Side-chain replacements in an antibody Fv against a DUF6894 protein

The target is a DUF6894 domain-containing protein from Bosea sp. PAMC 26642.

Target sequence, whose residues carry no prefix: MPRFFFTTHDSSSVDIDDEGLDFPNERAAKNAAQRALVDIADEHLPDGERADFKVEVENADHAKIYDASLRFEAREPGQTAEDNDRALDEAADRIAAALKGMR

Starting Fv, with heavy (H:) and light (L:) chains each numbered sequentially: VH: QVQLVESGGGVVQPGRSLRLSCAASGFTISGKKMHWVRQAPGKGLEWVAIIRNKRGLKYYADSVKGRFTISRDNSKNTLHLQMNSLRAEDTAIYYCARFRFPFSGSPSDEDYYVWGQGTTVTVSS VL: QSVLTQPPSVSEAPRQRVTISCSGSSSNTEDLFINWYQQFPGKAPKLLIYYDINRLSGVSDRFSGSKSGTSASLAISGLQSEDEAYYYCAASGNGGRSYVFGGGTKLTVL

This is the structural model for those sequences.
Amino acid sequence: MPRFFFTTHDSSSVDIDDEGLDFPNERAAKNAAQRALVDIADEHLPDGERADFKVEVENADHAKIYDASLRFEAREPGQTAEDNDRALDEAADRIAAALKGMR
Amino acid sequence: QVQLVESGGGVVQPGRSLRLSCAASGFTISGKKMHWVRQAPGKGLEWVAIIRNKRGLKYYADSVKGRFTISRDNSKNTLHLQMNSLRAEDTAIYYCARFRFPFSGSPSDEDYYVWGQGTTVTVSS
Amino acid sequence: QSVLTQPPSVSEAPRQRVTISCSGSSSNTEDLFINWYQQFPGKAPKLLIYYDINRLSGVSDRFSGSKSGTSASLAISGLQSEDEAYYYCAASGNGGRSYVFGGGTKLTVL
Repeated sequence: MPRFFFTTHDSSSVDIDDEGLDFPNERAAKNAAQRALVDIADEHLPDGERADFKVEVENADHAKIYDASLRFEAREPGQTAEDNDRALDEAADRIAAALKGMR
Repeated sequence: QVQLVESGGGVVQPGRSLRLSCAASGFTISGKKMHWVRQAPGKGLEWVAIIRNKRGLKYYADSVKGRFTISRDNSKNTLHLQMNSLRAEDTAIYYCARFRFPFSGSPSDEDYYVWGQGTTVTVSS
Repeated sequence: QSVLTQPPSVSEAPRQRVTISCSGSSSNTEDLFINWYQQFPGKAPKLLIYYDINRLSGVSDRFSGSKSGTSASLAISGLQSEDEAYYYCAASGNGGRSYVFGGGTKLTVL
């Protein structure tokens, strides 16, 4: 099984993956990165007006093969926490639909 | 170490209410995905409810929707399950659990999927 | 659609290999990451395999996961009497808004 390494970013920190995970191919690793991105954003979405989240994927040679990002920006007026939660759910659904199309 | 401990189980009659608690230690539950999972005697595992993110977004299995409410008290680091209109089929061991995606800042294998030891609810007439 | 189907029981002789299957609907299972749990009577479940094939640290290499199309499998080689337990496959469903367990498989070591 090929091994892939996932470096995650939030607005204030970077978490470097020294151990990696095995996936059958790059498509599976990209899918995992996208789901990780949504989970990280869901848990770490701040009280502030802006946040950036990113997941970078490297192969076993430590060559970058993929990255994905989510950017949150609060807007005036009318932006709500419910709008942000709905946007995250919709992004996850769009990612799932896009992955089905890649087959 | 990360630990989850459930309490509040007991024997109740159908139609009554019961409130379960799950005390978390070793991590802060605010913002985290937390689950309730149950297991009826001699049966398999059944997912019951999730609470997620700092705003407390909640989802339920169809079998409990409208009767059960998941919640948490961040000041006490405690997860709750309010169970109303209990039925005999709600008889089970109830587990609280944290299911997390790897690489979210704490990659210990034991931190990915943590379970409590369970609390037993018996609904009988 | 978000149903995961397992055989109710499997059995095999000591030192042999057994495979436990986990099947979903044809269109949905290919996108799921399957986790595998072991449960002894009276105990909470214990994670063995996550993301279809990744073995949790400290889990014996006699346990392995695989996935092909809509079917996932847990294989246990070199069967030992202490492997007798219930085994569950599981996955996140509904875009992360729910979680689904298979019906569970009782493993008997003959």

None of these binders has been made or assayed; all structures and binding effects are predictions.

The first mutant, H:N53H, is far less likely to bind, by the model. H:Asn53 in CDR-H2 hydrogen-bonds to Asp42 and Asp85. Histidine yields no reliable pose, so the cause is uncertain, though its ring may fit poorly between these carboxylates. The starting Fv remains the working design.

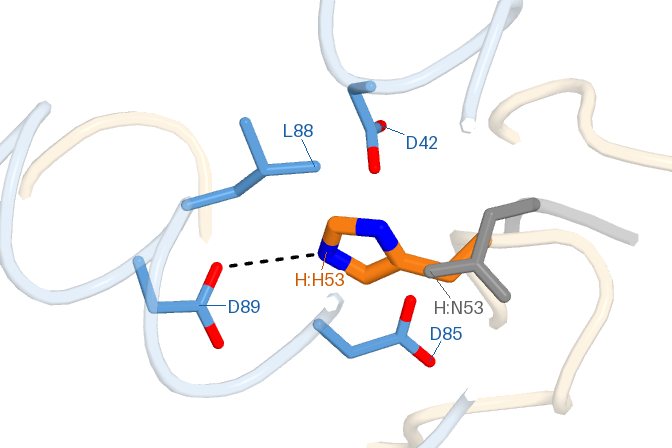
H:N53H near Asp42, Asp85, Leu88 and Asp89, with the old side chain gray, the new one orange and target residues blue. These views use one predicted model apiece and draw its polar contacts as dashes; a bond that most other predictions lack is treated as absent in the text.

With H:R55G, also in CDR-H2, the modelled interface deteriorates. Arginine rests against Ala81, whereas glycine only grazes Asp85. New polar contacts with Leu45 and Glu43 apparently do not offset the missing side chain, and arginine stays.

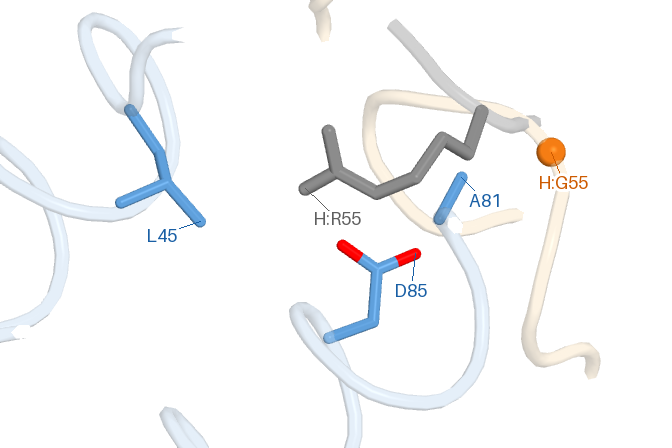
H:R55G with Leu45, Ala81 and Asp85.

H:L57V leaves the modelled interface about as good as before. This CDR-H2 leucine skims Asp85 and Asp89; valine lies against Asp85, but a nonpolar group offers a carboxylate little. The replacement is dropped.

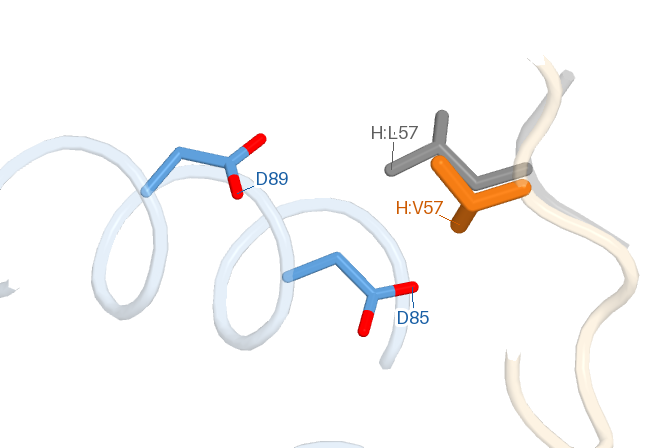
H:L57V beside Asp85 and Asp89.

H:F103L in CDR-H3 makes the Fv more likely to bind, by the model. Phenylalanine contacts Phe6 and Leu21. Leucine keeps Phe6 and reaches Ala32, Ala36 and Val55, suggesting that a smaller, branched side chain settles better between the target's helix and strands. This mutant becomes the working design.

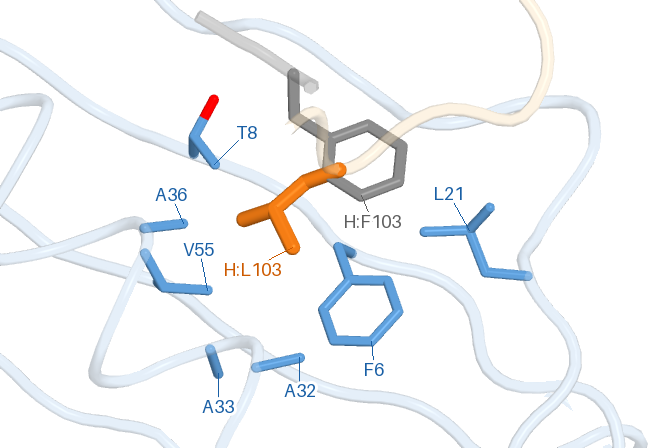
H:F103L among Phe6, Leu21, Ala32, Ala36 and Val55.

After H:K54R the Fv is about as likely to bind, by the model. The CDR-H2 lysine brushes the stretch from Asp42 to Leu45, and arginine brings the same charge and similarly faint contact. Lysine is retained.

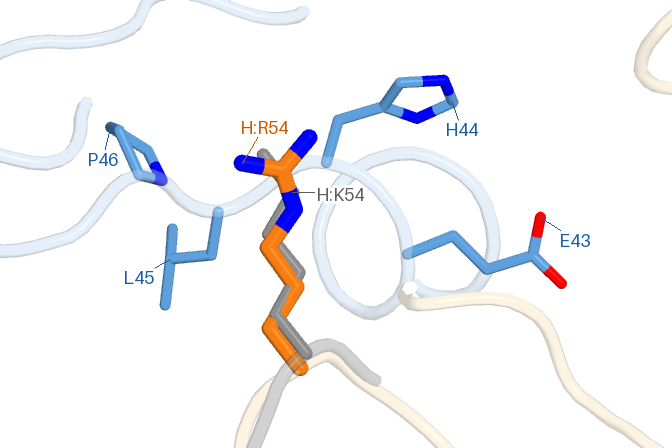
H:K54R near Glu43, His44, Leu45 and Pro46.

The modelled interface improves with L:I53V in CDR-L2. Both side chains lie against Met1 and Asp22, so local contacts do not explain the gain. Elsewhere, the backbone of H:Gly105 gains a hydrogen bond to Asp17, perhaps through a small shift in docking. Valine joins the working design.

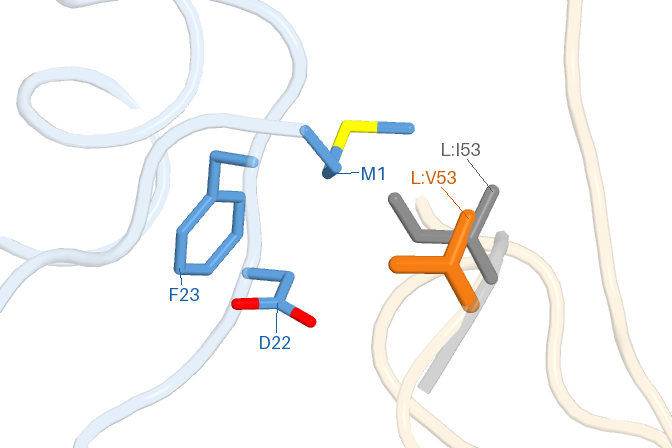
L:I53V with Met1, Asp22 and Phe23.

L:F33M in CDR-L1 is much less likely to bind, by the model. The phenylalanine ring spans Phe23, Asn31, Ala32 and Arg35, while methionine keeps only Ala32 and Arg35, and L:Tyr51 also loses Ala32. A flexible chain probably cannot cover this patch as a flat ring does, so phenylalanine stays.

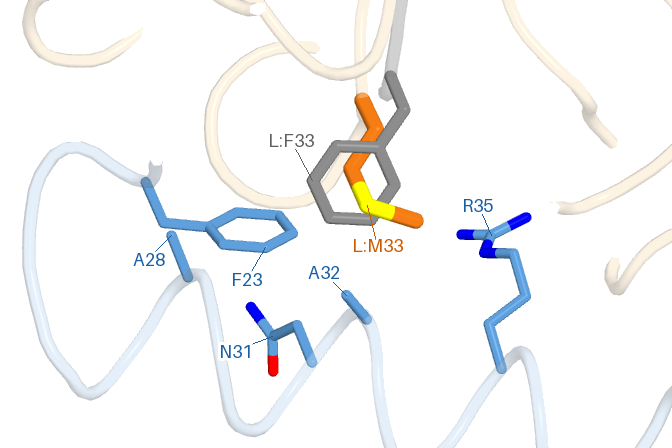
L:F33M against Phe23, Asn31, Ala32 and Arg35.

When H:G31E, H:R52Q and L:Y50R are combined, the modelled interface deteriorates sharply. In CDR-H1, glutamate forms no lasting contact where glycine grazed Asp42 and Glu43. In CDR-H2, the H:Arg52 salt bridge to Asp42 gives way to a neutral hydrogen bond. In the framework, arginine largely loses tyrosine's contact with Leu21. A more negative heavy chain plausibly suits this acidic surface poorly, but the effects cannot be separated. None is kept.

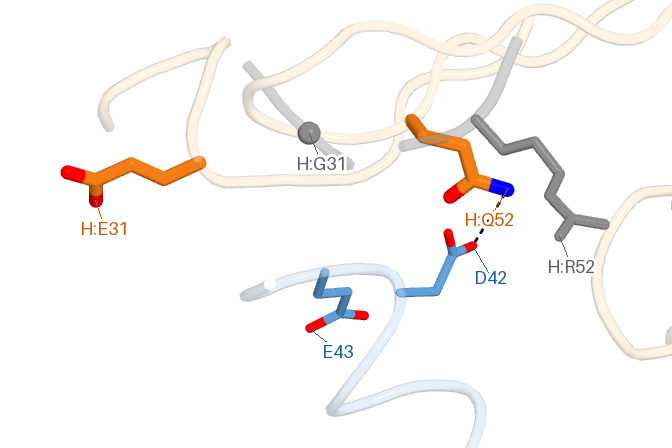
H:R52Q and H:G31E near Asp42 and Glu43.

H:G105Q in CDR-H3 is less likely to bind, by the model. Glutamine lies on Glu19 and Leu21 and hydrogen-bonds to the Gly20 backbone, but glycine's backbone bond to Asp17 disappears. That bond, or glycine's conformational freedom, may matter more than the added contact. Glycine stays.

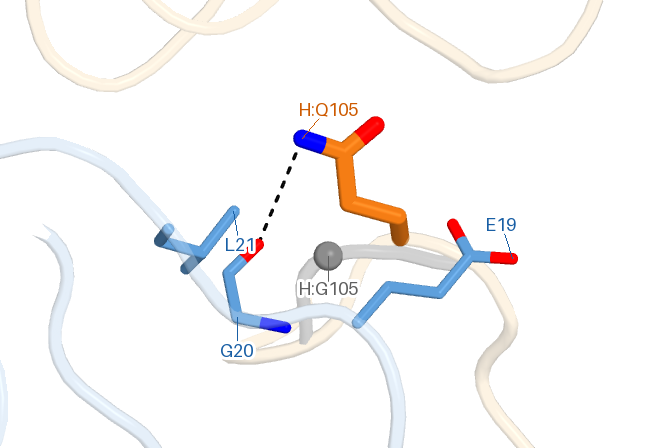
H:G105Q with Glu19, Gly20 and Leu21, the old binder overlaid on the new pose.

With H:N53R the modelled interface deteriorates. Asparagine hydrogen-bonds to Asp42; arginine forms salt bridges with Asp42, Asp85 and Asp89 and touches Leu45 and Leu88. These contacts do not explain the decline. Since histidine also fared poorly, the position may favor a compact side chain, and asparagine is retained.

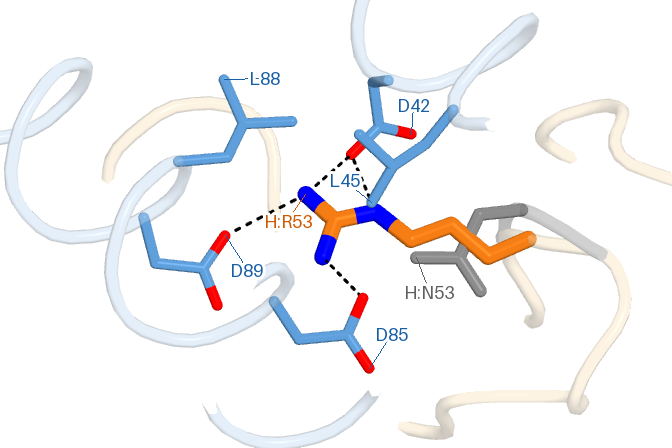
H:N53R among Asp42, Leu45, Asp85, Leu88 and Asp89, with the old binder superimposed.

H:G105E makes the Fv less likely to bind, by the model. The backbone bond to Asp17 is lost, and glutamate finds no stable partner. Repulsion from nearby acids may contribute, but neutral glutamine also did worse, which points to the loss of glycine itself. The working design is unchanged.

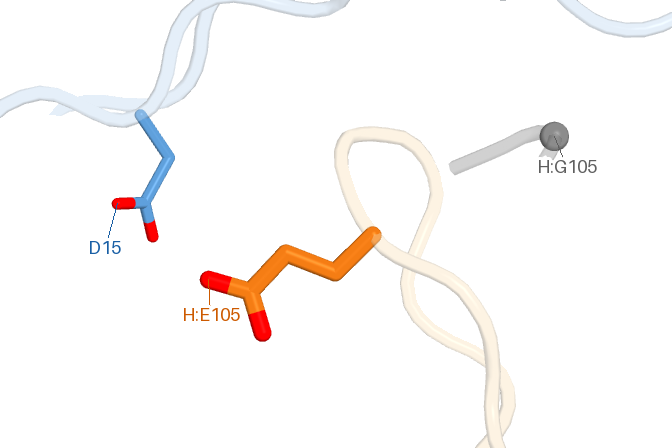
H:G105E near Asp15, with the old binder superimposed.

H:R98H in CDR-H3 makes little difference to the modelled interface. Arginine's salt bridge to Glu43 goes, and histidine has no persistent contact. H:Lys32 takes up the pairing with Glu43, which may compensate. Arginine stays.

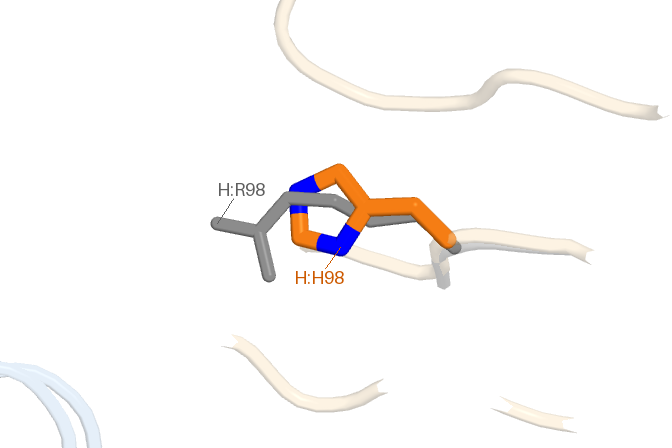
H:R98H, with the old binder overlaid and no target residue close enough to draw.

The reversion H:L103F is far less likely to bind, by the model. Both residues now contact Phe6, Leu21, Ala32 and Ala36, and L:Glu30 and L:Asp31 even gain salt bridges to the target's Arg103. The contacts do not account for the drop, but it agrees with the earlier comparison and suggests that leucine's shape fits better. Leucine is kept.

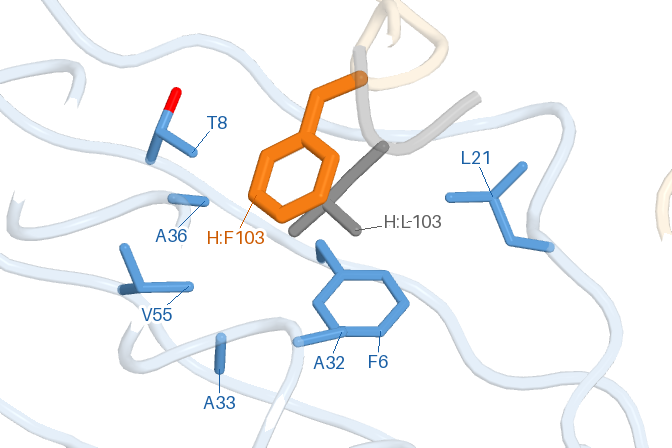
H:L103F among Phe6, Leu21, Ala32, Ala36 and Val55, with the old binder superimposed.

The modelled interface deteriorates greatly with L:N54H in CDR-L2. Histidine preserves asparagine's Leu21 contact and hydrogen bond to the Asp22 backbone. However, L:Tyr50, L:Tyr51 and L:Val53 lose contact with Leu21, Ala32 and Asp22, respectively, although CDR-H2 gains polar contacts. The bulkier ring may displace its neighbors, and asparagine stays.

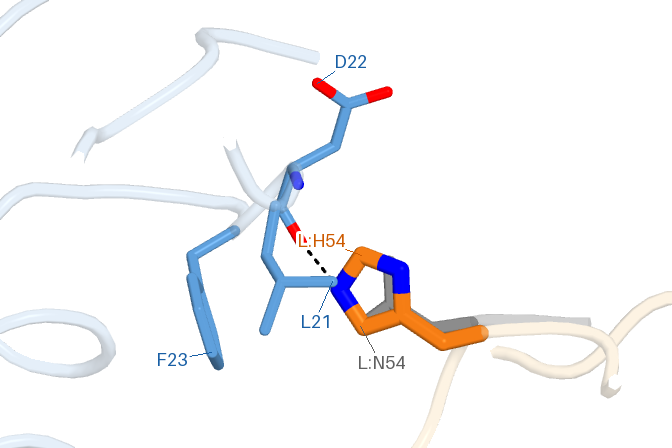
L:N54H with Leu21, Asp22 and Phe23, the old binder overlaid.

The mutant combining H:F101M, L:L32E and L:Y50H is more likely to bind, by the model. At H:101 in CDR-H3, neither the old nor the new residue holds a lasting contact. In CDR-L1, glutamate forms a salt bridge with Arg35 where leucine had no steady partner. Histidine at L:50 touches Leu21 more lightly than tyrosine did. H:Ser104 and the H:Ser106 backbone also gain hydrogen bonds to Asp17. The new polar pairings are plausible causes, but no single replacement can be credited. All three enter the working design.

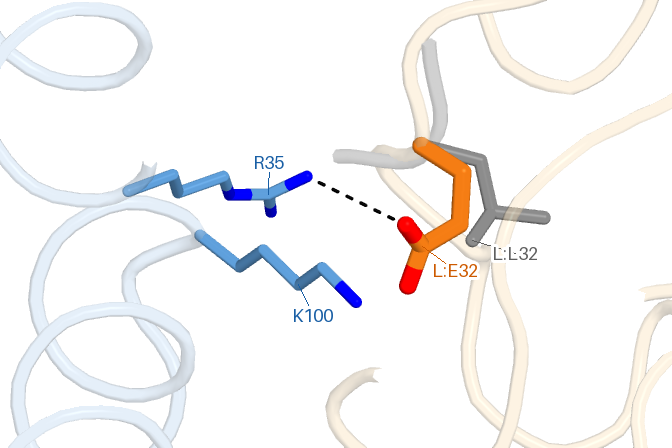
L:L32E near Arg35 and Lys100, with the old binder superimposed.

With L:D31E in CDR-L1, the modelled interface holds roughly level. Either residue hydrogen-bonds to Arg35 through its own backbone, so side-chain length probably matters little. Aspartate is retained.

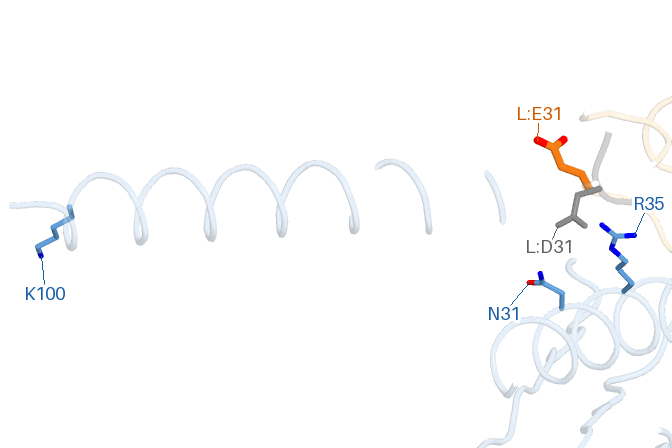
L:D31E with Asn31, Arg35 and Lys100.

H:K33H in CDR-H1 is about as likely to bind as the working design, by the model. Histidine gives up lysine's salt bridge to Asp39 but hydrogen-bonds to Asp42 and rests against Asp42 and Glu43, while the backbone bond to Glu43 persists. The exchange appears even, and lysine stays.

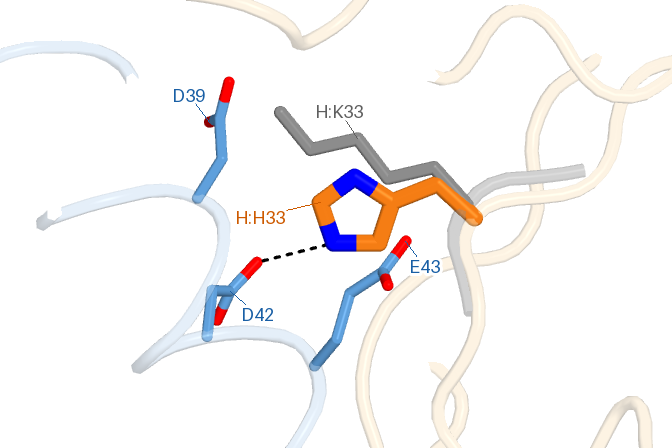
H:K33H beside Asp39, Asp42 and Glu43.

The best design carries H:F101M, H:F103L, L:L32E, L:Y50H and L:I53V. It is far more likely to bind than the starting Fv, by the model, and its interface is predicted with confidence.

Final sequence: VH: QVQLVESGGGVVQPGRSLRLSCAASGFTISGKKMHWVRQAPGKGLEWVAIIRNKRGLKYYADSVKGRFTISRDNSKNTLHLQMNSLRAEDTAIYYCARFRMPLSGSPSDEDYYVWGQGTTVTVSS VL: QSVLTQPPSVSEAPRQRVTISCSGSSSNTEDEFINWYQQFPGKAPKLLIHYDVNRLSGVSDRFSGSKSGTSASLAISGLQSEDEAYYYCAASGNGGRSYVFGGGTKLTVL

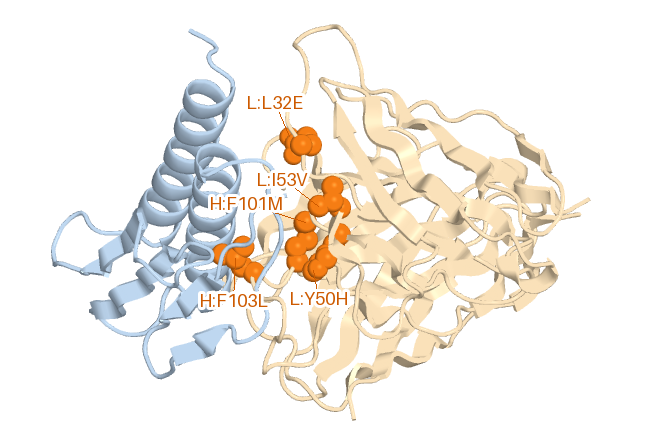
The final complex, with the target pale blue, the binder pale orange and side chains that differ from the start as orange spheres.

Against this target, the predictions favor well-fitted nonpolar contacts bordered by complementary polar groups. Leucine at H:103 suits the site around Phe6, Ala32, Ala33 and Ala36, and an aromatic ring at L:33 covers Phe23, Ala32 and Arg35. Along the Met1 and Leu21–Phe23 loops, L:Tyr51 is joined by the compact L:Val53 and L:Asn54. Glycine at H:105 and its flanking serines supply hydrogen bonds to Asp17. The helical acids Asp39, Asp42 and Glu43 meet H:Lys33, H:Arg52, H:Asn53 and H:Arg98, though H:33 and H:98 each tolerate histidine. Arg35 pairs with L:Glu32, whose benefit was not isolated.

The predictions disfavor larger side chains at H:53, H:103, H:105 and L:54, methionine at L:33, and glycine at H:55. Extra salt bridges alone do not assure a better modelled interface.